Fitting a minibinder to a DUF7768 domain

The site on this DUF7768 domain-containing protein from Microbacteriaceae posed a problem of mixed chemistry. Leucines and a tryptophan offered nonpolar surface, serines and backbone groups offered hydrogen bonds, and several arginines added positive charge. A helical minibinder of 65 residues had to accommodate them all. Every structure and binding outcome described here was computed, and none came from measurement.

Target sequence: MSNVTFISAPARESAATATDLAAVKARHPSFKTKVIIESPLASPSKSGLGLNQLYGRAALRDSLLRGEAPMASHMLYAQKFVLDDTDELEREIGMVAGFAWLALVDRVVVYVDRGISNGMREGIRRAEELNVIVEERSIPGWERG

Starting binder sequence: MKDLIKLFKEKIEGLPEKELREMVIEVLENLLEEIPDENGVSLEEVERSLEVVSKMYKEKDKEKK

Co-folded model of the target and the binder:
């Protein structure tokens, strides 16, 4: 069963408790746990888009500080001169390309502090279809209370 | 509104990375140009994001005791 992955949960440390990057490297010399990051990107407002971009980078850092090897394809593909996320076809291409990574990762980590968008729900549904573990996560201090 | 930019200015200047500061400034500038009821982003959430980001880089910017 190539799509079934045994996931260890090696890091329970929050980003706040693991701010020493040298200590992270010492605890995780090879970064074996591969994860897909789900976080929102598209927004009806420029400020919402900007905050989503900041949040996605914070999520990537939080994952790295936990000793994971994160991949956020939506952040990677939606850059200028890569794909235009506001174009429906180009957005779909980016999503389908991102789904190709699901067979290679140990789990999907969904960062939920800014809600779960339709694109995130599609990624979660696809991960479940492929029997990839889905974990919900919050960045310490970012949650709405 | 202009006072809110001044309020965040000190917190933004405390962030260690230039691009990080630029991203936060752009969020605030866009928020000031948008109709607040329609953008879905609140000043409280911007403040929370600044607090989280500051903690993520805390080893570079020691706080005064």
């Amino acid at each position: 069963m190539s799509n079934v992955t045994f996931i260890s949960a090696p890091a329970r440390e929050s980003a706040a408790t693991a701010t020493d990057l040298a200590a992270v490297k010492a605890r995780h010399p090879s970064f074996k746990t591969k994860v897909i990051i789900e976080s929102p990107l598209a927004s009806p407002s420029k400020s919402g888009l900007g905050l989503n971009q900041l949040y996605g980078r914070a999520a990537l850092r939080d994952s790295l500080l936990r000793g994971e090897a994160p991949m956020a394809s939506h952040m990677l593909y939606a850059q200028k001169f890569v794909l235009d996320d506001t174009d429906e076809l180009e957005r779909e291409i980016g999503m389908v390309a991102g789904f190709a990574w699901l067979a290679l990762v140990d789990r999907v980590v969904v960062y939920v502090d800014r809600g779960i968008s339709n694109g995130m729900r599609e990624g979660i549904r696809r991960a479940e279809e492929l029997n990839v573990i889905v974990e919900e996560r919050s960045i310490p201090g970012w949650e709405r209370g | 509104m202009k006072d809110l930019i001044k309020l965040f200015k000190e917190k933004i200047e405390g962030l260690p990375e230039k691009e990080l500061r630029e991203m936060v400034i752009e969020v605030l500038e866009n928020l000031l140009e948008e109709i607040p009821d329609e953008n879905g982003v609140s000043l409280e959430e911007v403040e929370r994001s600044l607090e989280v980001v500051s903690k993520m880089y805390k080893e570079k910017d020691k706080e005064k005791k």

Each variant was made from the incumbent, the best design up to that point, and compared with it. Residues belong to the binder unless identified as the target's.

1. Isoleucine in place of Lys60 was examined, and predicted binding was essentially unaffected. The lysine, in helix 3, had made no lasting contact, whereas isoleucine rested against target Arg61 and Leu65. The added packing brought no evident advantage, and the starting design remained the incumbent.

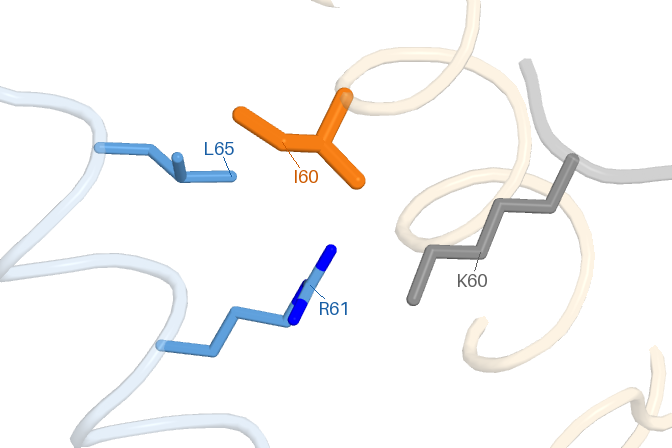
Isoleucine (orange) in place of Lys60 (gray), with target Arg61 and Leu65 (blue) and the old binder laid onto the new pose. Dashes in these pictures mark polar contacts in a single prediction; the text follows the consensus of the predictions, so the two can differ.

2. When glutamate was introduced in place of Arg48, the modelled complex was far weaker. This helix 3 arginine had lain against target Arg144, despite their like charges, and hydrogen-bonded to the backbone of target Trp142. The variant could not be placed reliably. Glutamate cannot donate that hydrogen bond, a loss that may have outweighed any gain from opposite charges.

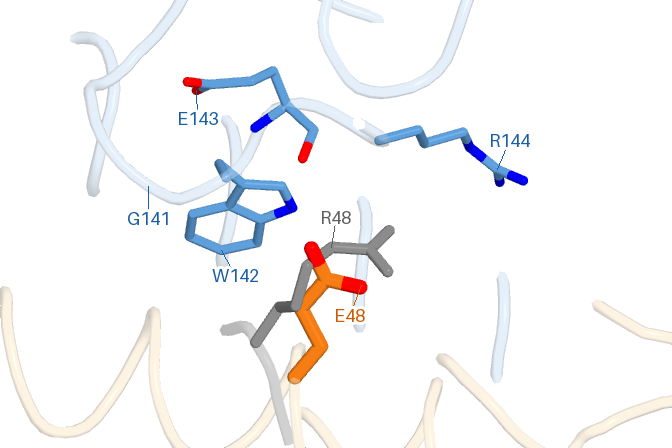
Glutamate in place of Arg48, overlaid on the earlier pose, near target Trp142 and Arg144.

3. Giving the binder tyrosine in place of Val27 was expected to make binding far weaker. From helix 2, valine had packed against target Gly50, where the absence of a side chain lets a neighbouring helix approach closely. No dependable pose emerged with tyrosine, plausibly because its ring needed more room.

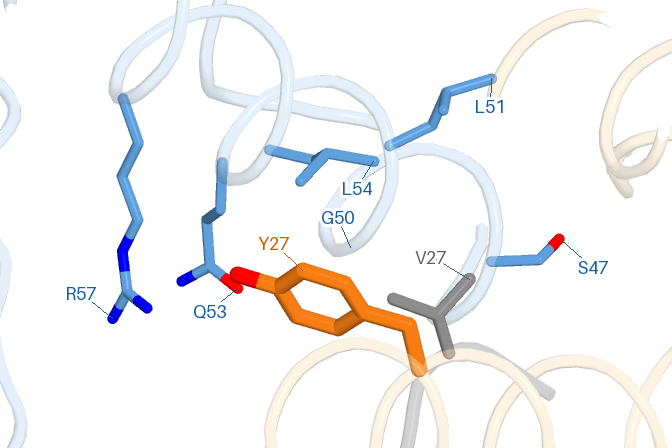
Tyrosine in place of Val27, with target Gly50, Leu51 and Leu54.

4. Put simply, phenylalanine in place of Val52 made the binder stick less tightly in the prediction. Valine had fitted against Gly141 and Trp142 in a target loop. The variant's placement was uncertain, but the result suggested that this surface suited a compact hydrophobic group better than an aromatic ring.

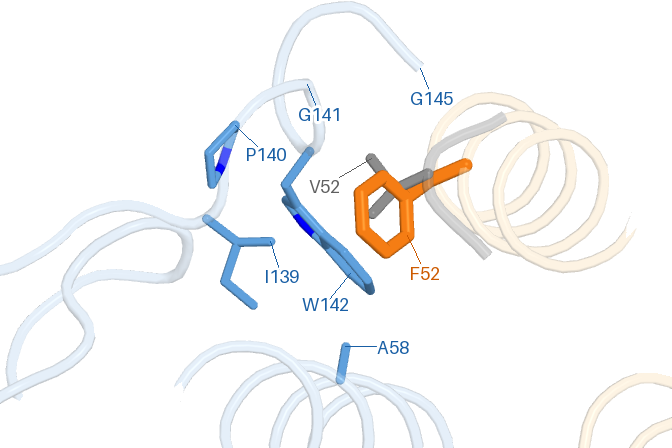
Phenylalanine in place of Val52, with target Pro140, Gly141 and Trp142.

5. Here leucine in place of Asn30 was examined, and computed binding was diminished. Asparagine had lain against target Lys46 and Ser47, while the leucine variant had no well-defined pose. A polar amide may have suited these polar neighbours better than a hydrocarbon of similar size.

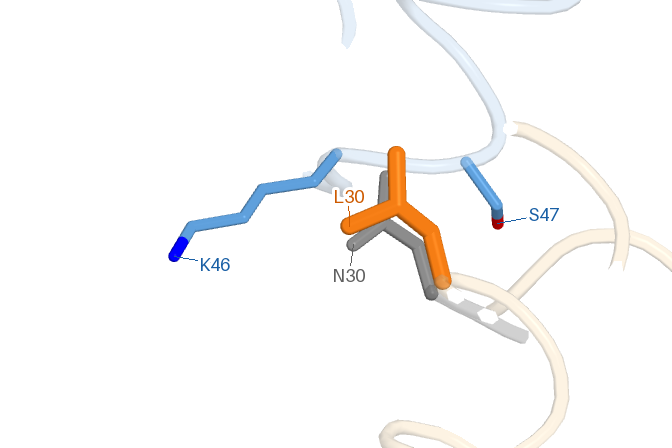
Leucine in place of Asn30, beside target Lys46 and Ser47.

6. With aspartate in place of Glu19, the predicted complex was about as tight as before. The shorter acid gave up the salt bridge to target Arg57. Elsewhere, Val27 and Arg48 gained packing as Glu45 lost some, so the bridge was either a modest contributor or offset by these adjustments. Glu19 was retained.

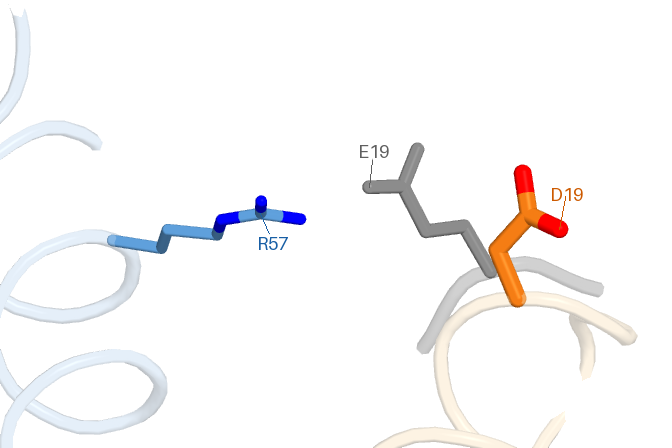
Aspartate in place of Glu19, with target Arg57.

7. Putting leucine in place of Ser49 was expected to make binding tighter. Serine, in helix 3, had touched only target Trp142, but leucine also reached target Leu51 and Leu54, probably covering more of this nonpolar patch. The backbone of Gly40 also gained a hydrogen bond to target Arg114. This variant became the incumbent.

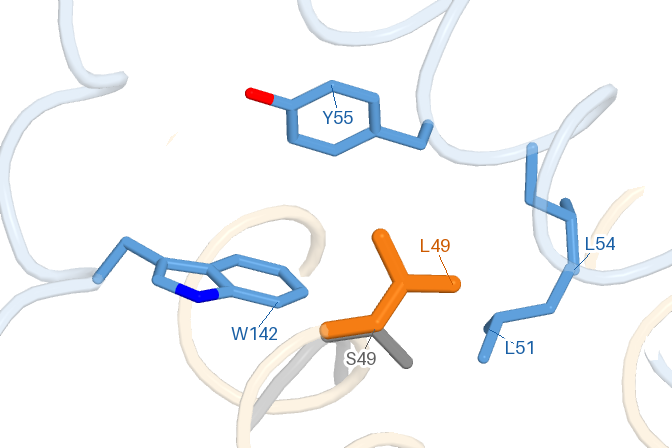
Leucine in place of Ser49, among target Leu51, Leu54 and Trp142.

8. Taken together, arginine in place of Asn30, glutamine in place of Leu31, methionine in place of Leu49 and threonine in place of Glu59 loosened the binder's predicted hold. Positions 30 and 49 kept their partners. Gln31 only grazed target Ser47, against which leucine had packed, and Thr59 lost glutamate's contact with target Thr19. The Gly40 hydrogen bond also disappeared. No single change could be blamed, and none was kept.

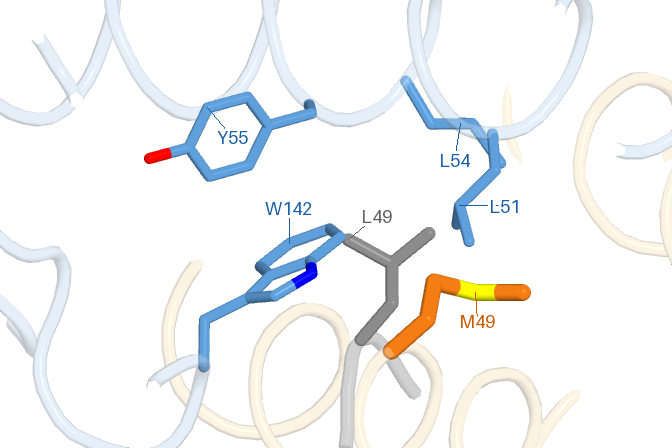
Methionine in place of Leu49, among target Leu51, Leu54 and Trp142.

9. Alanine in place of Gly40 was examined, and predicted binding was enhanced. This loop position lost its backbone hydrogen bond to target Arg114, and alanine merely brushed target Ser45 and Ser47. However, the Val41 backbone gained a hydrogen bond to target Ser47, and Asn39 met target Pro44. Being less flexible than glycine, alanine may have favored a better-fitting loop shape. It was carried forward.

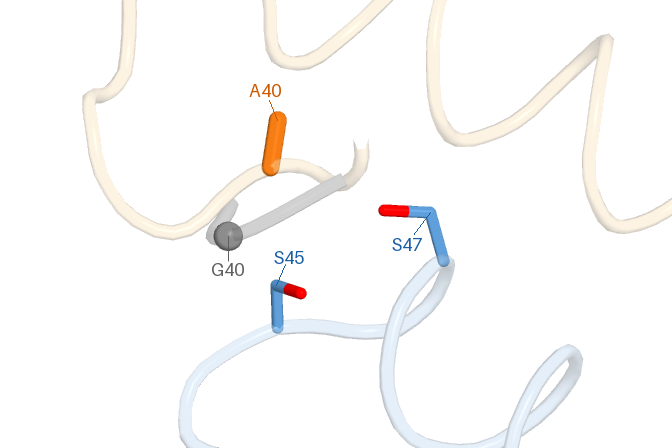
Alanine in place of Gly40, near target Ser45 and Ser47, with the old binder laid onto the new pose.

10. When proline in place of Val41, glycine in place of Leu49 and glutamine in place of Tyr57 were introduced, the modelled complex was tighter. Proline lacked valine's backbone hydrogen bond but kept its packing on target Ser47 and Leu51 and added target Gly48. Gly49 surrendered most of leucine's contacts, and Gln57 scarcely reached tyrosine's former partner, target Arg61. New hydrogen bonds joined Glu34 to target Ser45 and Glu45 to target Trp142. Better seating overall may have repaid the losses, and all three changes entered the incumbent, their separate effects unknown.

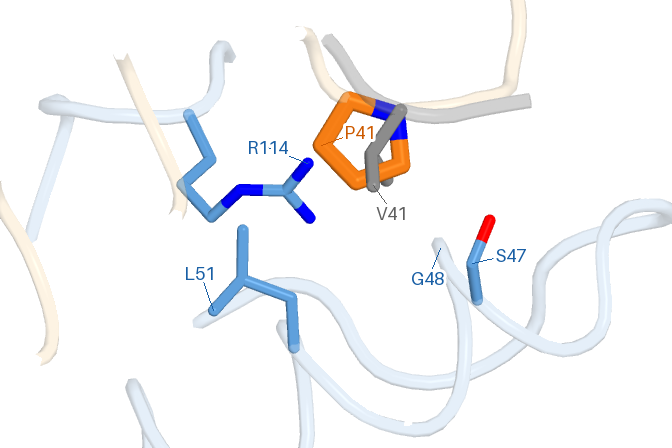
Proline in place of Val41, with target Ser47, Gly48 and Leu51.

11. Combining alanine in place of Leu20, threonine in place of Val27, asparagine in place of Met56 and arginine in place of Lys65 was expected to make binding far weaker. Leu20 had skimmed target Leu54, Val27 had covered target Gly50, and Met56 had lain across target Ala58, Arg61 and Asp62. Lys65 had no regular partner. Loss of nonpolar packing was a reasonable explanation, though the variant gave no trustworthy pose to support it.

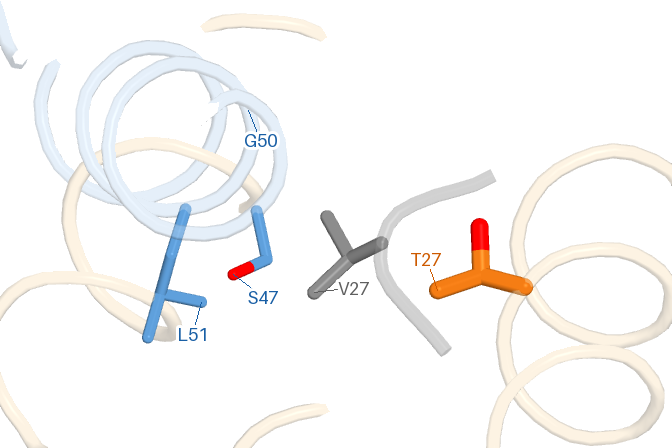
Threonine in place of Val27, overlaid on the earlier pose, with target Ser47, Gly50 and Leu51.

12. In short, leucine in place of Ile5, glycine in place of Ala40 and glutamine in place of Lys65 made the modelled binder stick less tightly. Positions 5 and 65 had no stable contacts before or after. Glycine brushed the same target serines as alanine, but Glu34 lost its hydrogen bond to target Ser45. This agreed with the earlier preference for Ala40 without isolating it.

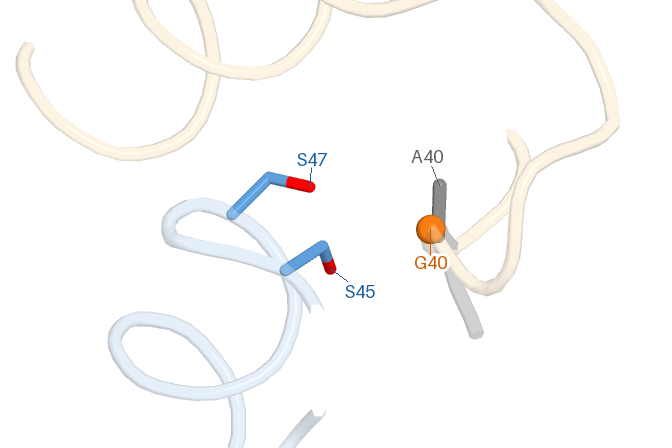
Glycine in place of Ala40, near target Ser45 and Ser47.

13. Here aspartate in place of Glu34 was examined, and predicted binding was greatly diminished. Glutamate had hydrogen-bonded to target Ser45 and Ser47 and to the backbone of target Lys46 and Ser47, at the start of a helix, where free amide groups welcome a carboxylate. Aspartate kept only the bonds to target Ser47, and Glu45 lost its bond to target Trp142. With charge unchanged, the likely shortcoming was reach.

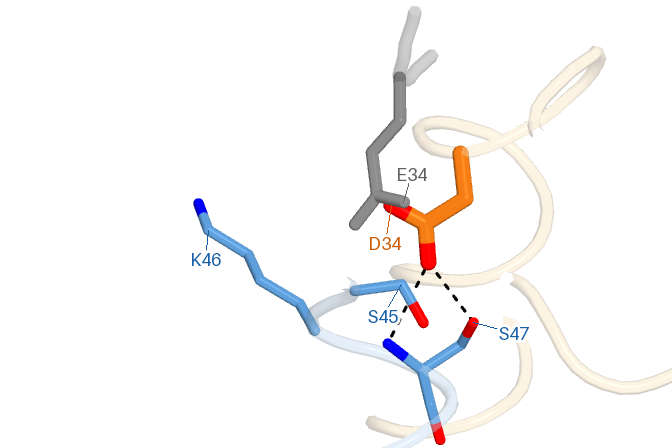
Aspartate in place of Glu34, with target Ser45, Lys46 and Ser47.

14. When glutamate was introduced in place of each of Pro16, Lys58 and Asp61, with aspartate in place of Pro36, the computed complex was tighter. None of these positions touched the target consistently in either design. Elsewhere, Asn39 regained a backbone hydrogen bond to target Ser45, while Glu34 lost its bond to that serine and Glu45 lost contacts. These exchanges did not explain the gain, though added negative charge may have suited the arginine-rich site. All four changes were kept.

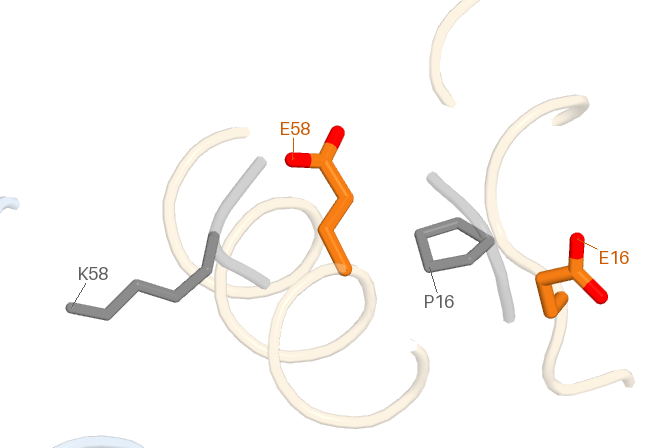
Glutamate in place of Pro16 and of Lys58, with no target residue near enough to draw.

15. Installing tyrosine in place of Val24, histidine in place of Leu31, leucine in place of Asn39 and threonine in place of Arg48 was expected to make binding far weaker. The original residues had all engaged the target, at Leu54, Ser47, Pro44 and Trp142 respectively, among other contacts. The variant had no reliable binding geometry. Removing Arg48 had been costly before, but any of the other changes could have contributed.

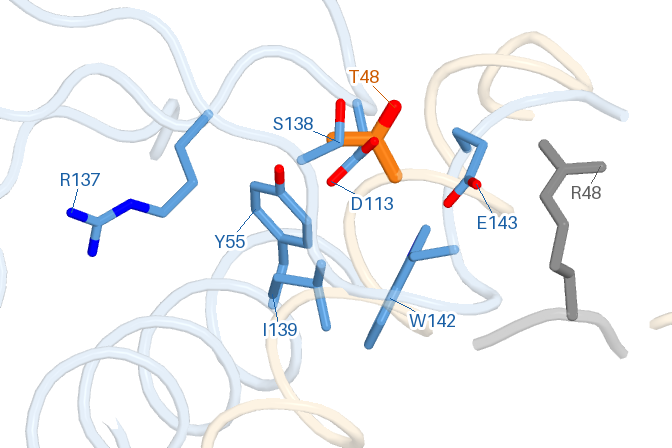
Threonine in place of Arg48, overlaid on the earlier pose, with target Tyr55, Ile139 and Trp142.

16. Put simply, isoleucine in place of Val24 tightened the binder's predicted hold. Valine had packed against target Leu54, which isoleucine only grazed. The Asn39 hydrogen bond to target Ser45 and a contact between Glu63 and target Leu21 were also lost. The interface therefore offered no explanation, although packing within the binder might have improved. Ile24 joined the incumbent.

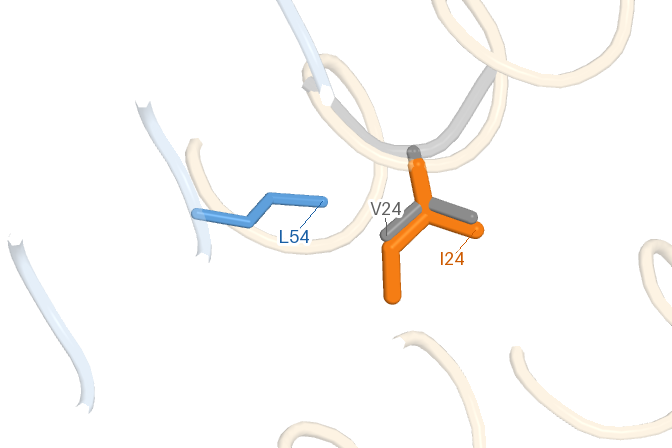
Isoleucine in place of Val24, beside target Leu54.

17. Phenylalanine in place of Met56 was examined, and modelled binding was diminished. The ring preserved methionine's contacts with target Ala58 and Arg61 and added target Leu65, but Val53 parted from target Trp142. Although contacts were also gained elsewhere, flexible methionine may have let helix 3 settle better than the rigid ring did. Met56 was retained.

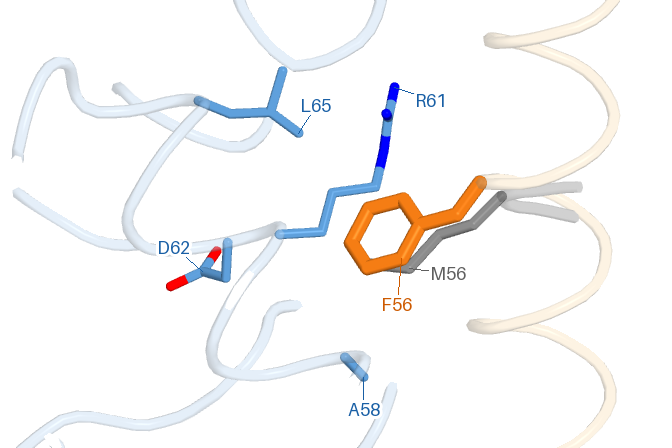
Phenylalanine in place of Met56, near target Ala58, Arg61 and Leu65, with the old binder laid onto the new pose.

18. When leucine was introduced in place of Gly49, the predicted complex was far weaker. Glycine had lightly touched target Leu51 and Trp142, whereas leucine pressed against both and against target Leu54 and Tyr55. The binder shifted, separating Val52 from target Gly141 and Val53 from target Trp142, and Glu34 lost its packing on target Ser45. Leucine had improved on serine in variant 7, so its value apparently depended on context. Intervening changes, perhaps Pro41, may have favored a seating with less room for it.

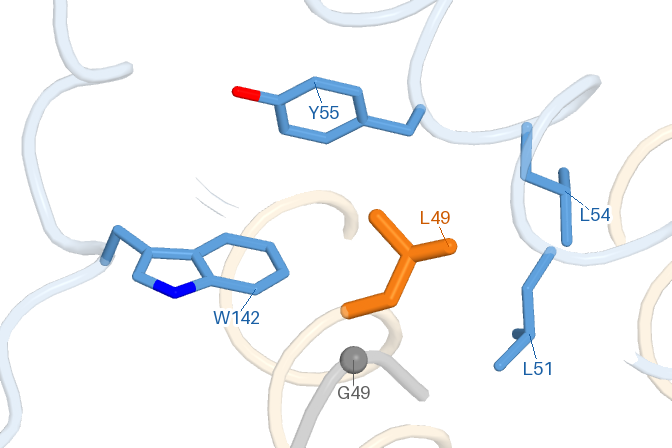
Leucine in place of Gly49, among target Leu51, Leu54, Tyr55 and Trp142.

The best design overall was variant 16, which had a confidently modelled interface and was predicted to bind far better than the starting binder. It differed from the start by Glu16, Ile24, Asp36, Ala40, Pro41, Gly49, Gln57, Glu58 and Glu61.

Final binder sequence: MKDLIKLFKEKIEGLEEKELREMIIEVLENLLEEIDDENAPSLEEVERGLEVVSKMQEEKEKEKK

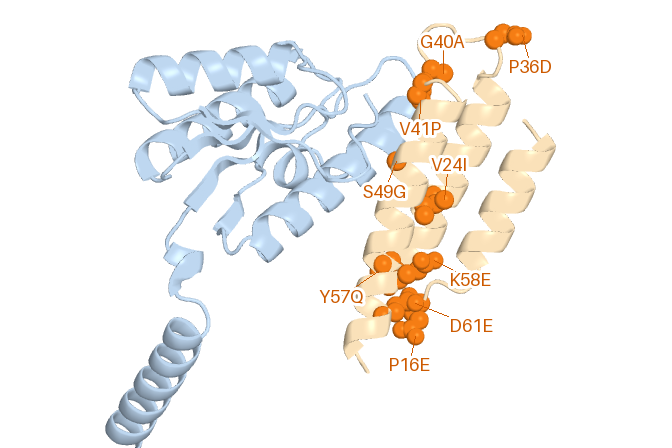
The final complex, with the target pale blue, the binder pale orange and side chains that differ from the start as orange spheres.

The predictions favored a binder with two long polar anchors: glutamate at position 34, reaching the backbone of target Lys46 and Ser47, and arginine at position 48, bonding to the backbone of target Trp142. Around these they favored closely fitted packing, with compact valines at 27 and 52 facing target Gly50 and Gly141, flexible methionine at 56 against target Ala58 and Arg61, and polar asparagine at 30. Met23 covered target Gln53, Leu54 and Arg57 but was never varied. Alanine at 40 and isoleucine at 24 each helped alone, while Pro41 and the extra acidic residues were supported only in combinations.

The changes to avoid, by the same predictions, were shortening Glu34, reversing the charge of Arg48, putting leucine at 30, placing aromatic rings at 27, 52 or 56, and restoring leucine at 49 in the final background. At this site, side chains of suitable length and shape appeared to matter more than added contact.